Q: The target is L-threonylcarbamoyladenylate synthase.

Target sequence: MENNLKEKILSQVKKIKKGEVKSYKQIAKLAGKEKAFRYVANLMAKNRSSEIPCHRVVKNDLIIGGYFGSEKNSWKKLALLLKEGNVVVMPTDTIYGICASSLDKKSVEKVYKLRKRNPKKPCIILISSLDDLKTFGVEPTKKEFEFLKKVWPGKVSVILKIKDKNKLKKFKYLHRGIGTLAFRLPKSSFLAKVLKISGPLIAPSANIEGEKPAETINQARKYFGDKVLYYDAGRKKGKPSKLIKIVKGKIEVLRK

Starting binder sequence: QEPPVTITMEQYLIALDILEENEKELEKITEEEDVFAFVLKNPEVKKMSKDDQKRFLEAFLVMYRQENRPYGRGGRYYDYD

Structure prediction before any mutation:
Amino acid sequence: MENNLKEKILSQVKKIKKGEVKSYKQIAKLAGKEKAFRYVANLMAKNRSSEIPCHRVVKNDLIIGGYFGSEKNSWKKLALLLKEGNVVVMPTDTIYGICASSLDKKSVEKVYKLRKRNPKKPCIILISSLDDLKTFGVEPTKKEFEFLKKVWPGKVSVILKIKDKNKLKKFKYLHRGIGTLAFRLPKSSFLAKVLKISGPLIAPSANIEGEKPAETINQARKYFGDKVLYYDAGRKKGKPSKLIKIVKGKIEVLRK
Amino acid sequence: QEPPVTITMEQYLIALDILEENEKELEKITEEEDVFAFVLKNPEVKKMSKDDQKRFLEAFLVMYRQENRPYGRGGRYYDYD
Repeated sequence: MENNLKEKILSQVKKIKKGEVKSYKQIAKLAGKEKAFRYVANLMAKNRSSEIPCHRVVKNDLIIGGYFGSEKNSWKKLALLLKEGNVVVMPTDTIYGICASSLDKKSVEKVYKLRKRNPKKPCIILISSLDDLKTFGVEPTKKEFEFLKKVWPGKVSVILKIKDKNKLKKFKYLHRGIGTLAFRLPKSSFLAKVLKISGPLIAPSANIEGEKPAETINQARKYFGDKVLYYDAGRKKGKPSKLIKIVKGKIEVLRK
Repeated sequence: QEPPVTITMEQYLIALDILEENEKELEKITEEEDVFAFVLKNPEVKKMSKDDQKRFLEAFLVMYRQENRPYGRGGRYYDYD
């Protein structure tokens, strides 16, 4: 009985595709024993096989929980899910963001749809290092690079021009036709670890356009429901980052 | 619509340092003239030409207003920034 149930559970987990998730309860139901969801959770906590994508199994309320049997590994599960194209409401060093891999067009477009965001407004991109700028075809001068090292890590978002024509075309879904992108290297050990695995993330505030940013995942759930994942860090209240633009080696301080 | 205020990268770093090192004192100031008086006391600002000081003060006021008005006139949560 239990060996047969274990094999059914592992088979169902194995079927979860990249960019998708199932809850422990959904897996239990698919394995024929809906009430066995705690047993599913125990199996996932003990799993060490790379053939079983246990990171794709989340709580029924879509909260990203523990990984490899520990809540202190939950940041790694978050990072893997983001890398695979999931959209996640998660804490930043400022406020909650609704985040997705900037390198995954489909998940970026999902964020725009869920936020009802003006399609011409780019999102700020969180990066883990200055080397990430190369990925987007952004090539700071030596002087600009030294300036960026002085404001980052920090709460200053910097608009930079995409200089590479191929990258300009490739990343139109990010720059929305403007030809520039806004970046920030955040000052947070949590975000640094996540970004190193997930890659660069878009991170607009967790709200529908024009509405109040969510300060808790419960507030974010009122906006986004079961359409996204959630990483709970309690109440987050803060100010948005400063926004500047580098133009020909000088700083434009932007007015609203 | 007014054009953006443009300063050098070095001037921006000076402005950022003033804001970060004097956050509590700047929060207590309500009048623009008092902000300008406070900023003009800074040794790095005093070294600037009068034209540079004018541009610097305009840029600083924009930065100061953004920093100190999170709930002011309804612009508090912009997701682009």

A: All structures and binding outcomes here are computed, and none has been checked by experiment.

Q: What does I7→K + Y71→W do to the binder?

A: It is predicted to be strongly deleterious. In the parent sequence, I7 lies in a strand, making a backbone hydrogen bond with target I251 and resting against target V253, while loop residue Y71 only grazes target K237. The new design cannot be placed reliably on the target. A charge at a hydrophobic contact is the likelier cause, though the mutations are not tested separately.

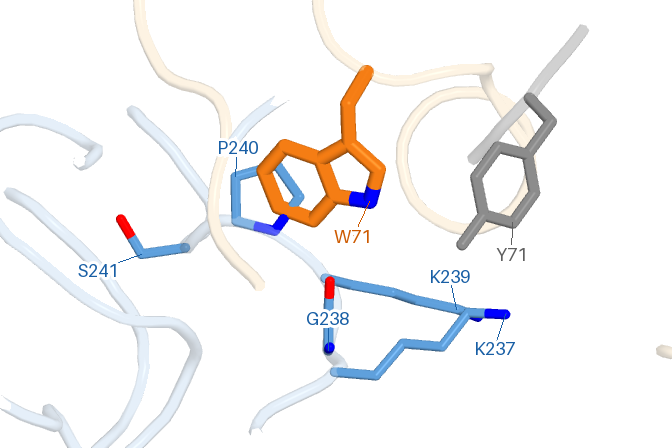
Y71→W near target K237, K239 and P240, overlaid on the earlier pose, with the old side chain gray, the new one orange and target residues blue. These views use one predicted model apiece and draw its polar contacts as dashes; a bond that most other predictions lack is treated as absent in the text.

Q: How about M9→Q + Y12→I?

A: The modelled interaction gets much weaker, with no dependable binding mode. Both positions are in the binder's first helix. M9 normally lies against target K143, E144, F147, G249 and I251, and Y12 against target F147, V156, I244 and I251. Polar glutamine and shorter isoleucine probably cover this largely hydrophobic patch poorly.

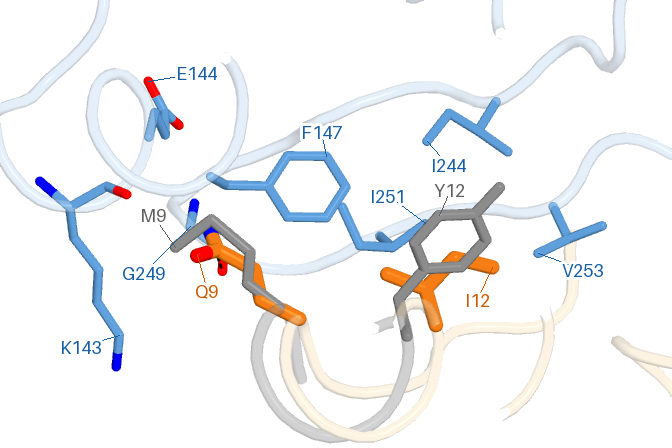
M9→Q + Y12→I beside target F147, I244 and I251.

Q: And Y12→R + G75→W?

A: The predicted effect is strongly negative, and the binder's placement is again uncertain. Loop residue G75 has only a marginal contact with target K256 to lose. Suspicion falls more on R12, which would bring a charge to the nonpolar surface that tyrosine covers.

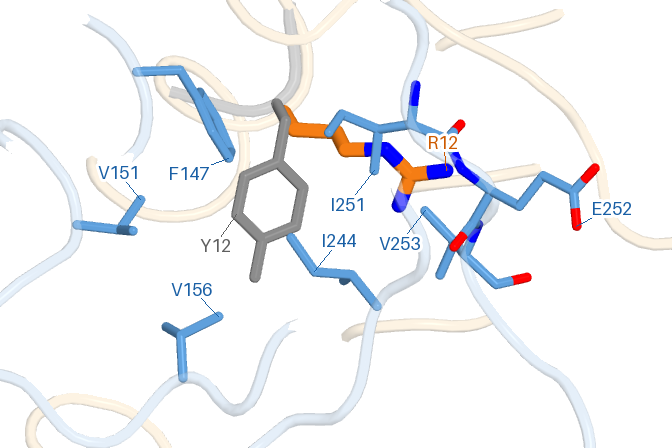
Y12→R overlaid on the earlier pose, near target F147, V156 and I244.

Q: What happens with V5→T + E10→F?

A: Predicted binding weakens sharply. In the binder's strand, T5 keeps valine's backbone hydrogen bond with target V253 and adds a hydrogen bond to target R255. Helix position 10 has no lasting target contact either way, and binder Y71 gains contact with target I95 and P240. These contacts do not explain the drop.

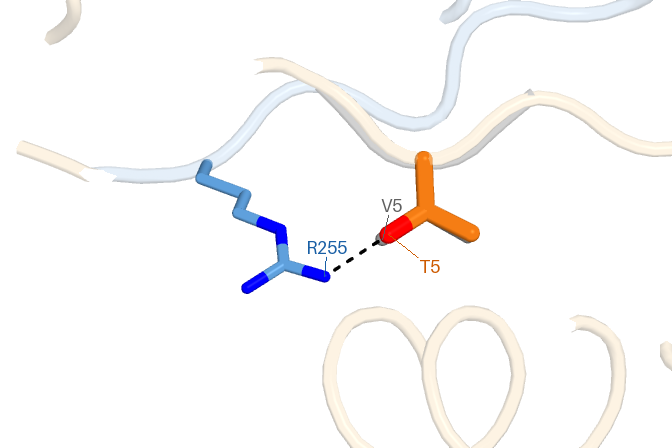
V5→T next to target R255.

Q: What comes of G74→P + D81→Y?

A: The pair is predicted to be neutral, so the parent sequence stays. Loop position 74 remains clear of the target. At the binder's C-terminus, aspartate only brushes target I124, whereas tyrosine settles against target P240. Binder P3 also gains a backbone hydrogen bond to target R255, with no net benefit.

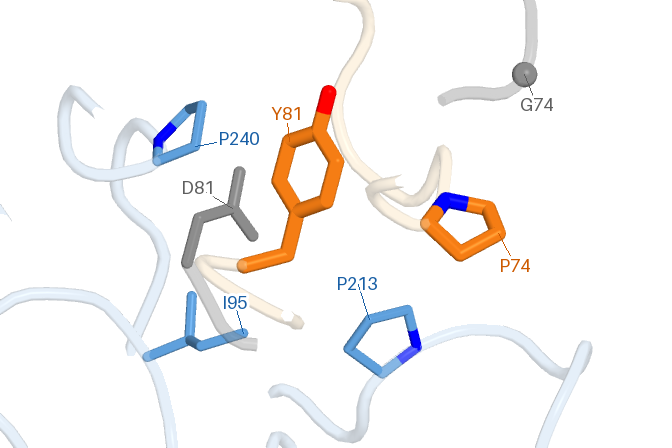
G74→P + D81→Y with target I95, P213 and P240, the old binder overlaid on the new pose.

Q: How does E67→K + D81→M compare?

A: The modelled interaction is essentially unchanged, and neither mutation is kept. In the binder's fourth helix, E67 has a salt bridge with target K242 and a backbone hydrogen bond to target K239; lysine loses both. M81, however, nestles against target T92, I95, A203, P204 and S205 and makes a backbone hydrogen bond to target S241. The gain may offset the loss.

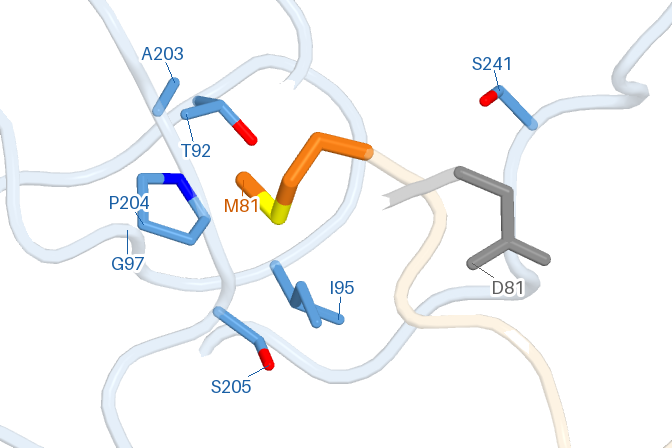
D81→M among target T92, I95, P204 and S205, the old binder overlaid on the new pose.

Q: What about E2→D + D79→E?

A: The predicted effect is negligible, leaving the parent sequence in place. Near the binder's N-terminus, the shorter D2 loses the salt bridge with target R255. In the tail, D79 pairs with target R115, R117 and K121, while E79 keeps only the K121 bridge; both sit near the like-charged target E209. The lost bridges seem dispensable, although new contacts from binder Y71 may compensate.

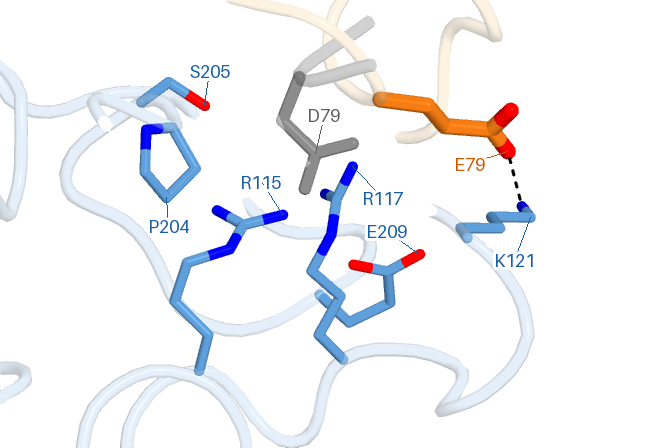
D79→E near target R115, R117, K121 and E209.

Q: What is the result of Y12→W + D79→A?

A: It is predicted to be deleterious. W12 keeps tyrosine's partners and also reaches target V151 and K242, but binder L16 loses contact with target V156. A79 gives up the salt bridges, making just a backbone hydrogen bond to target R117. Either crowding by the larger ring or the missing charge could be responsible.

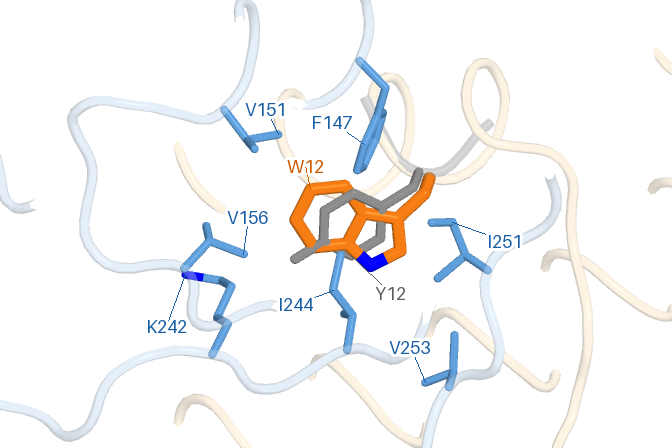
Y12→W among target F147, V151, V156 and K242.

Q: And Y64→W + D81→Y?

A: The modelled interaction gets stronger, and this design becomes the parent sequence. Y81 replaces aspartate's slight contact with backbone hydrogen bonds to target T94, R184 and S241, and fits against target I95, S205, P213, K239 and P240. Binder Y77 also meets target K212. Position 64, in the fourth helix, has no persistent target contact before or after. Since D81→Y was neutral alongside G74→P, its accompanying mutation seems to matter, perhaps by influencing how the tail lies.

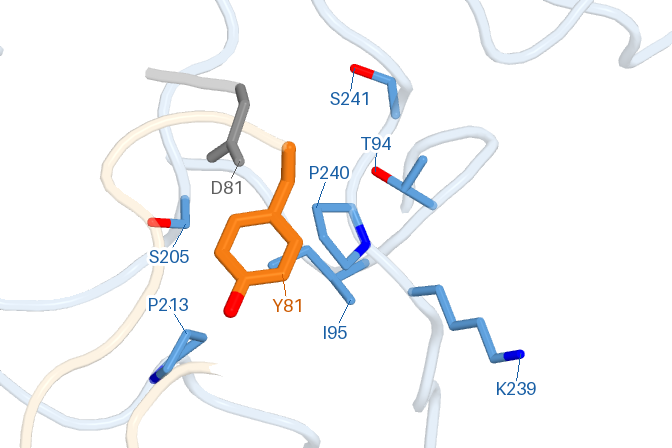
D81→Y among target T94, I95, P213 and P240, the old binder overlaid on the new pose.

Q: How does A59→V + D79→Q fare?

A: The predicted effect is negative. Position 59, in the fourth helix, touches target V253 with either side chain. Uncharged Q79 loses the parent sequence's salt bridge with target K121. Binder Y77 also leaves target K212, and binder Y81 loses its bond to target R184, suggesting that the acid helps position the tail.

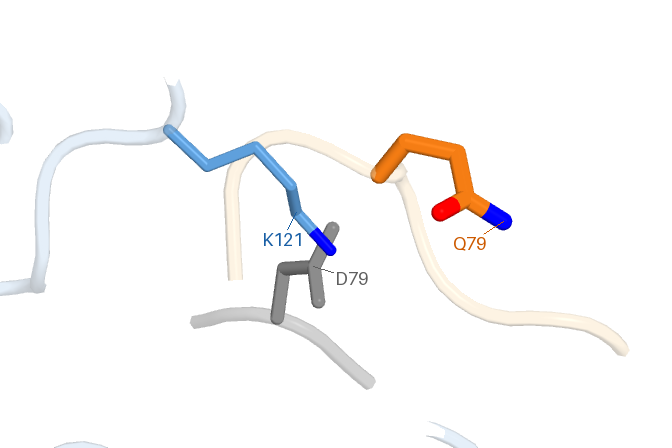
D79→Q near target K121, the old binder overlaid on the new pose.

Q: What does E23→D + Y81→W do?

A: It is predicted to be neutral and is not carried forward. In the first helix, D23 forms a salt bridge with target K239, which glutamate scarcely reaches, while binder E67 loses its backbone bond to that lysine. W81 retains tyrosine's contacts, so this pocket appears to accept either aromatic ring.

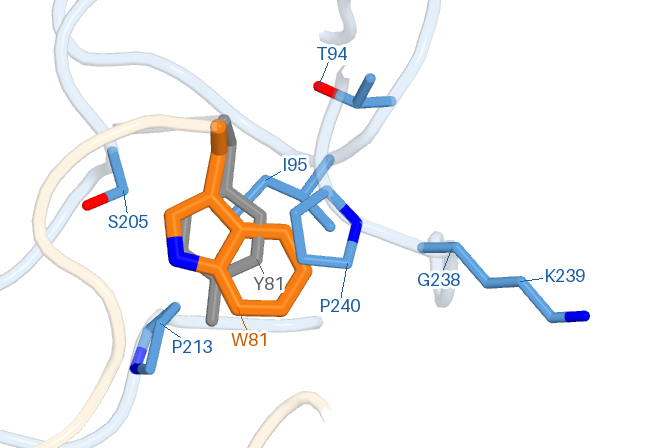
Y81→W among target T94, I95, P213 and P240.

Q: What about E10→S + D79→Y?

A: The modelled interaction gets weaker. S10 loses only a glancing contact with target K143. Y79 trades the salt bridge with target K121 for contact with target P240, and binder Y81 again loses its bond to target R184. A ring seems a poor substitute for the acid, though S10 may contribute.

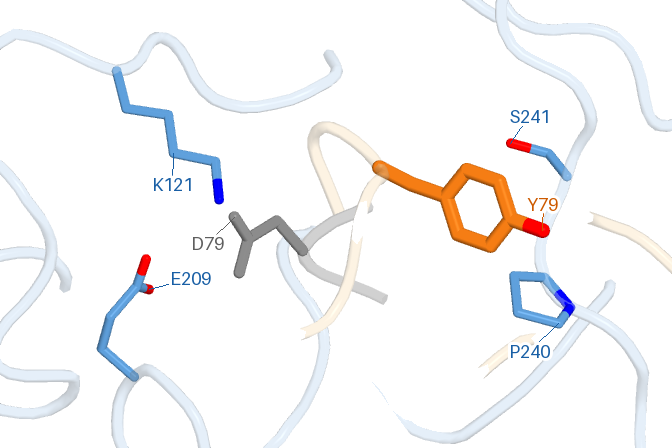
D79→Y near target K121, E209 and P240.

Q: How does E2→A + P4→G turn out?

A: Predicted binding stays about level, so the parent sequence stands. A2 lets go of target R255, and G4 exchanges proline's packing against target E252 for a backbone hydrogen bond. With small gains elsewhere, such as binder M9 reaching target I246, the N-terminal loop looks tolerant.

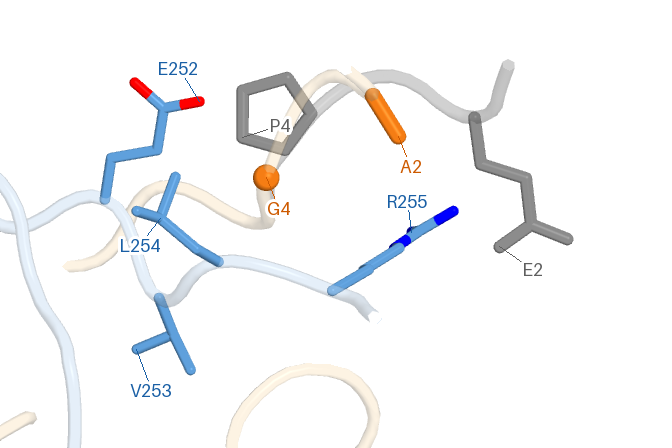
E2→A + P4→G beside target E252 and R255.

Q: And V5→A + E67→S?

A: This design is predicted to be strongly deleterious. A5 keeps the backbone bond with target V253. S67 hydrogen-bonds to target K239 and K242 but loses glutamate's salt bridges with them, and binder Y81 shifts away from target I95, R184 and P240. Lost charge may matter, yet E67→K was tolerated alongside D81→M. Both designs replacing V5 fare badly, hinting that valine supports the strand.

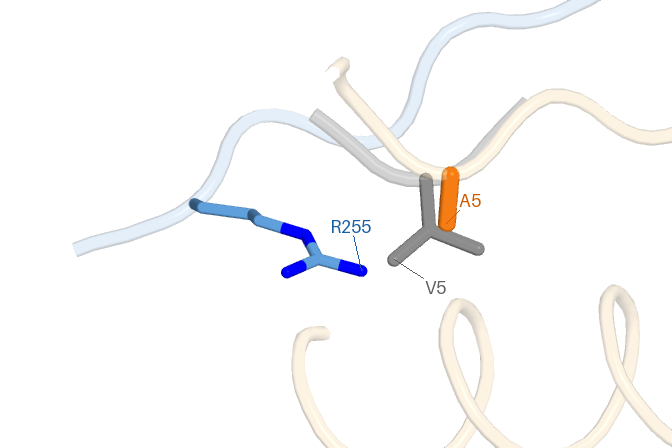
V5→A next to target R255.

Q: What happens with L13→N + Y81→R?

A: The predicted effect is large and negative. In the first helix, L13 lies against target F147 and K150, whereas the polar N13 touches only F147. R81 holds none of tyrosine's contacts. A positive charge probably suits that pocket poorly, with target R184 and K239 nearby.

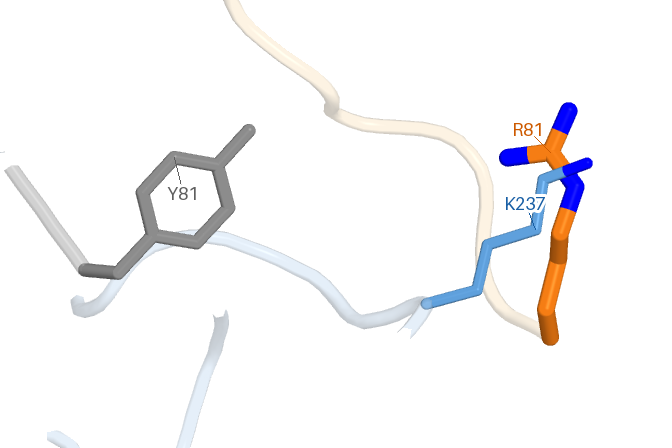
Y81→R with target K237, the old binder overlaid on the new pose.

Q: What about L13→F + D79→V?

A: The modelled interaction gets far weaker. F13 keeps leucine's partners and adds target V151. V79 still touches target K121 but cannot form a salt bridge, and binder Y81 loses its bond to target R184. The missing acid may hurt, and phenylalanine may be too bulky despite its extra contact.

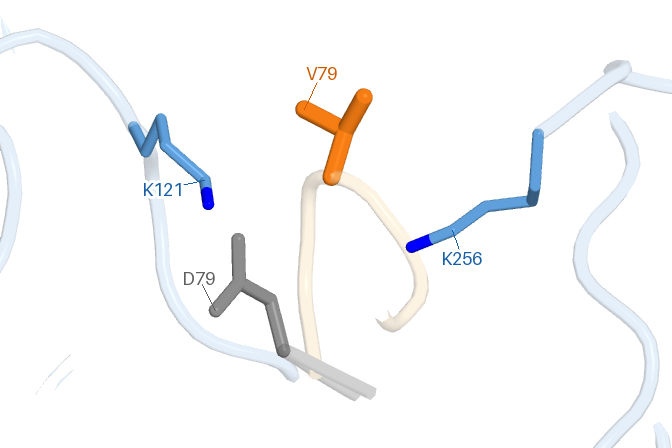
D79→V with target K121 and K256, the old binder overlaid on the new pose.

Q: How does Y80→L + Y81→K compare?

A: It is predicted to be deleterious. Y80 normally rests against target I124 and L243, but neither L80 nor K81 keeps a stable hold on the target. Binder Y77 also leaves target K212 and P213, suggesting that these rings help anchor the whole tail.

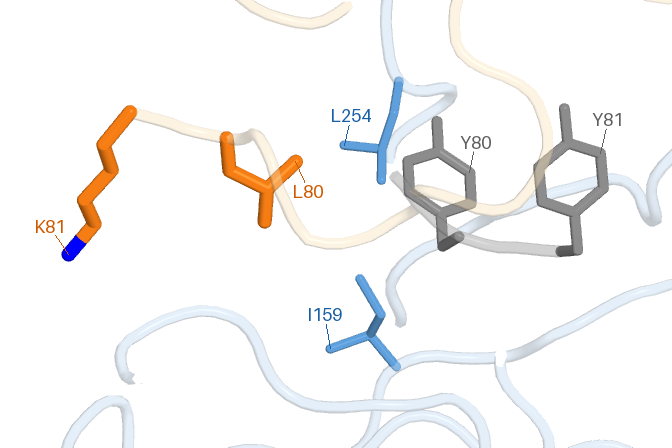
Y80→L + Y81→K with target I159 and L254, the old binder overlaid on the new pose.

Q: What comes of E2→L + V62→A?

A: The pair is predicted to be beneficial and gives the new parent sequence. L2 lies against target R255 without glutamate's salt bridge. In the fourth helix, the smaller A62 loses target V253 but still touches R255, which binder V5 now contacts too. Nonpolar groups may fit better around the arginine's long side chain, though neither mutation can be credited alone.

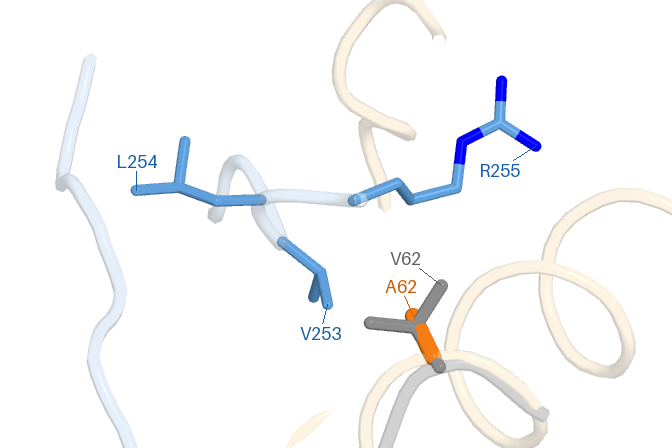
V62→A beside target V253, L254 and R255.

Q: Which design is best overall?

A: The one carrying E2→L + V62→A + Y64→W + D81→Y. It is predicted to bind better than the starting binder, with a confidently modelled interface.

Its sequence: QLPPVTITMEQYLIALDILEENEKELEKITEEEDVFAFVLKNPEVKKMSKDDQKRFLEAFLAMWRQENRPYGRGGRYYDYY

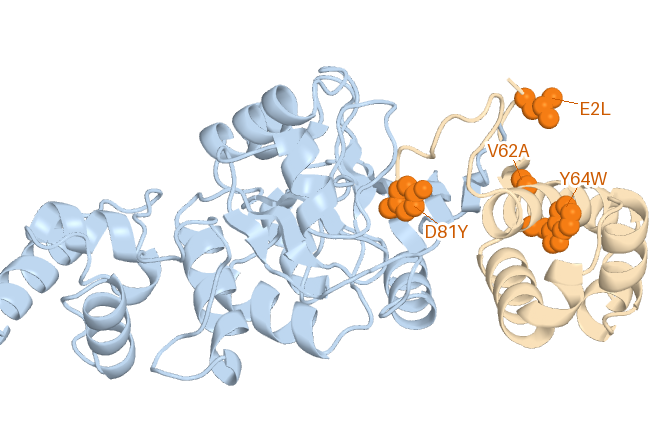
The final complex, with the target pale blue, the binder pale orange and side chains that differ from the start as orange spheres.

Q: What does this target want from a binder?

A: With the caution that every design changes a pair of residues, the predictions favor a strand with nonpolar V5 and I7, whose backbone pairs with target V253 and I251. Next to it, they favor binder M9, Y12 and L13 covering the hydrophobic patch around target F147. Target R255 is well served by nonpolar binder L2 and a small A62, while acidic binder E67 complements target K239 and K242.

In the binder's tail, the predictions favor an acid at 79 for target K121, tyrosine at 80, and an aromatic ring at 81 between target I95, P213 and P240, modelled best in designs that also carry W64. They argue against positive charges at binder positions 7, 12 and 81, polar replacements in the hydrophobic patch, and removing the charge at 79. Larger rings at 12 and 13 add contacts, but those designs are predicted to bind less well.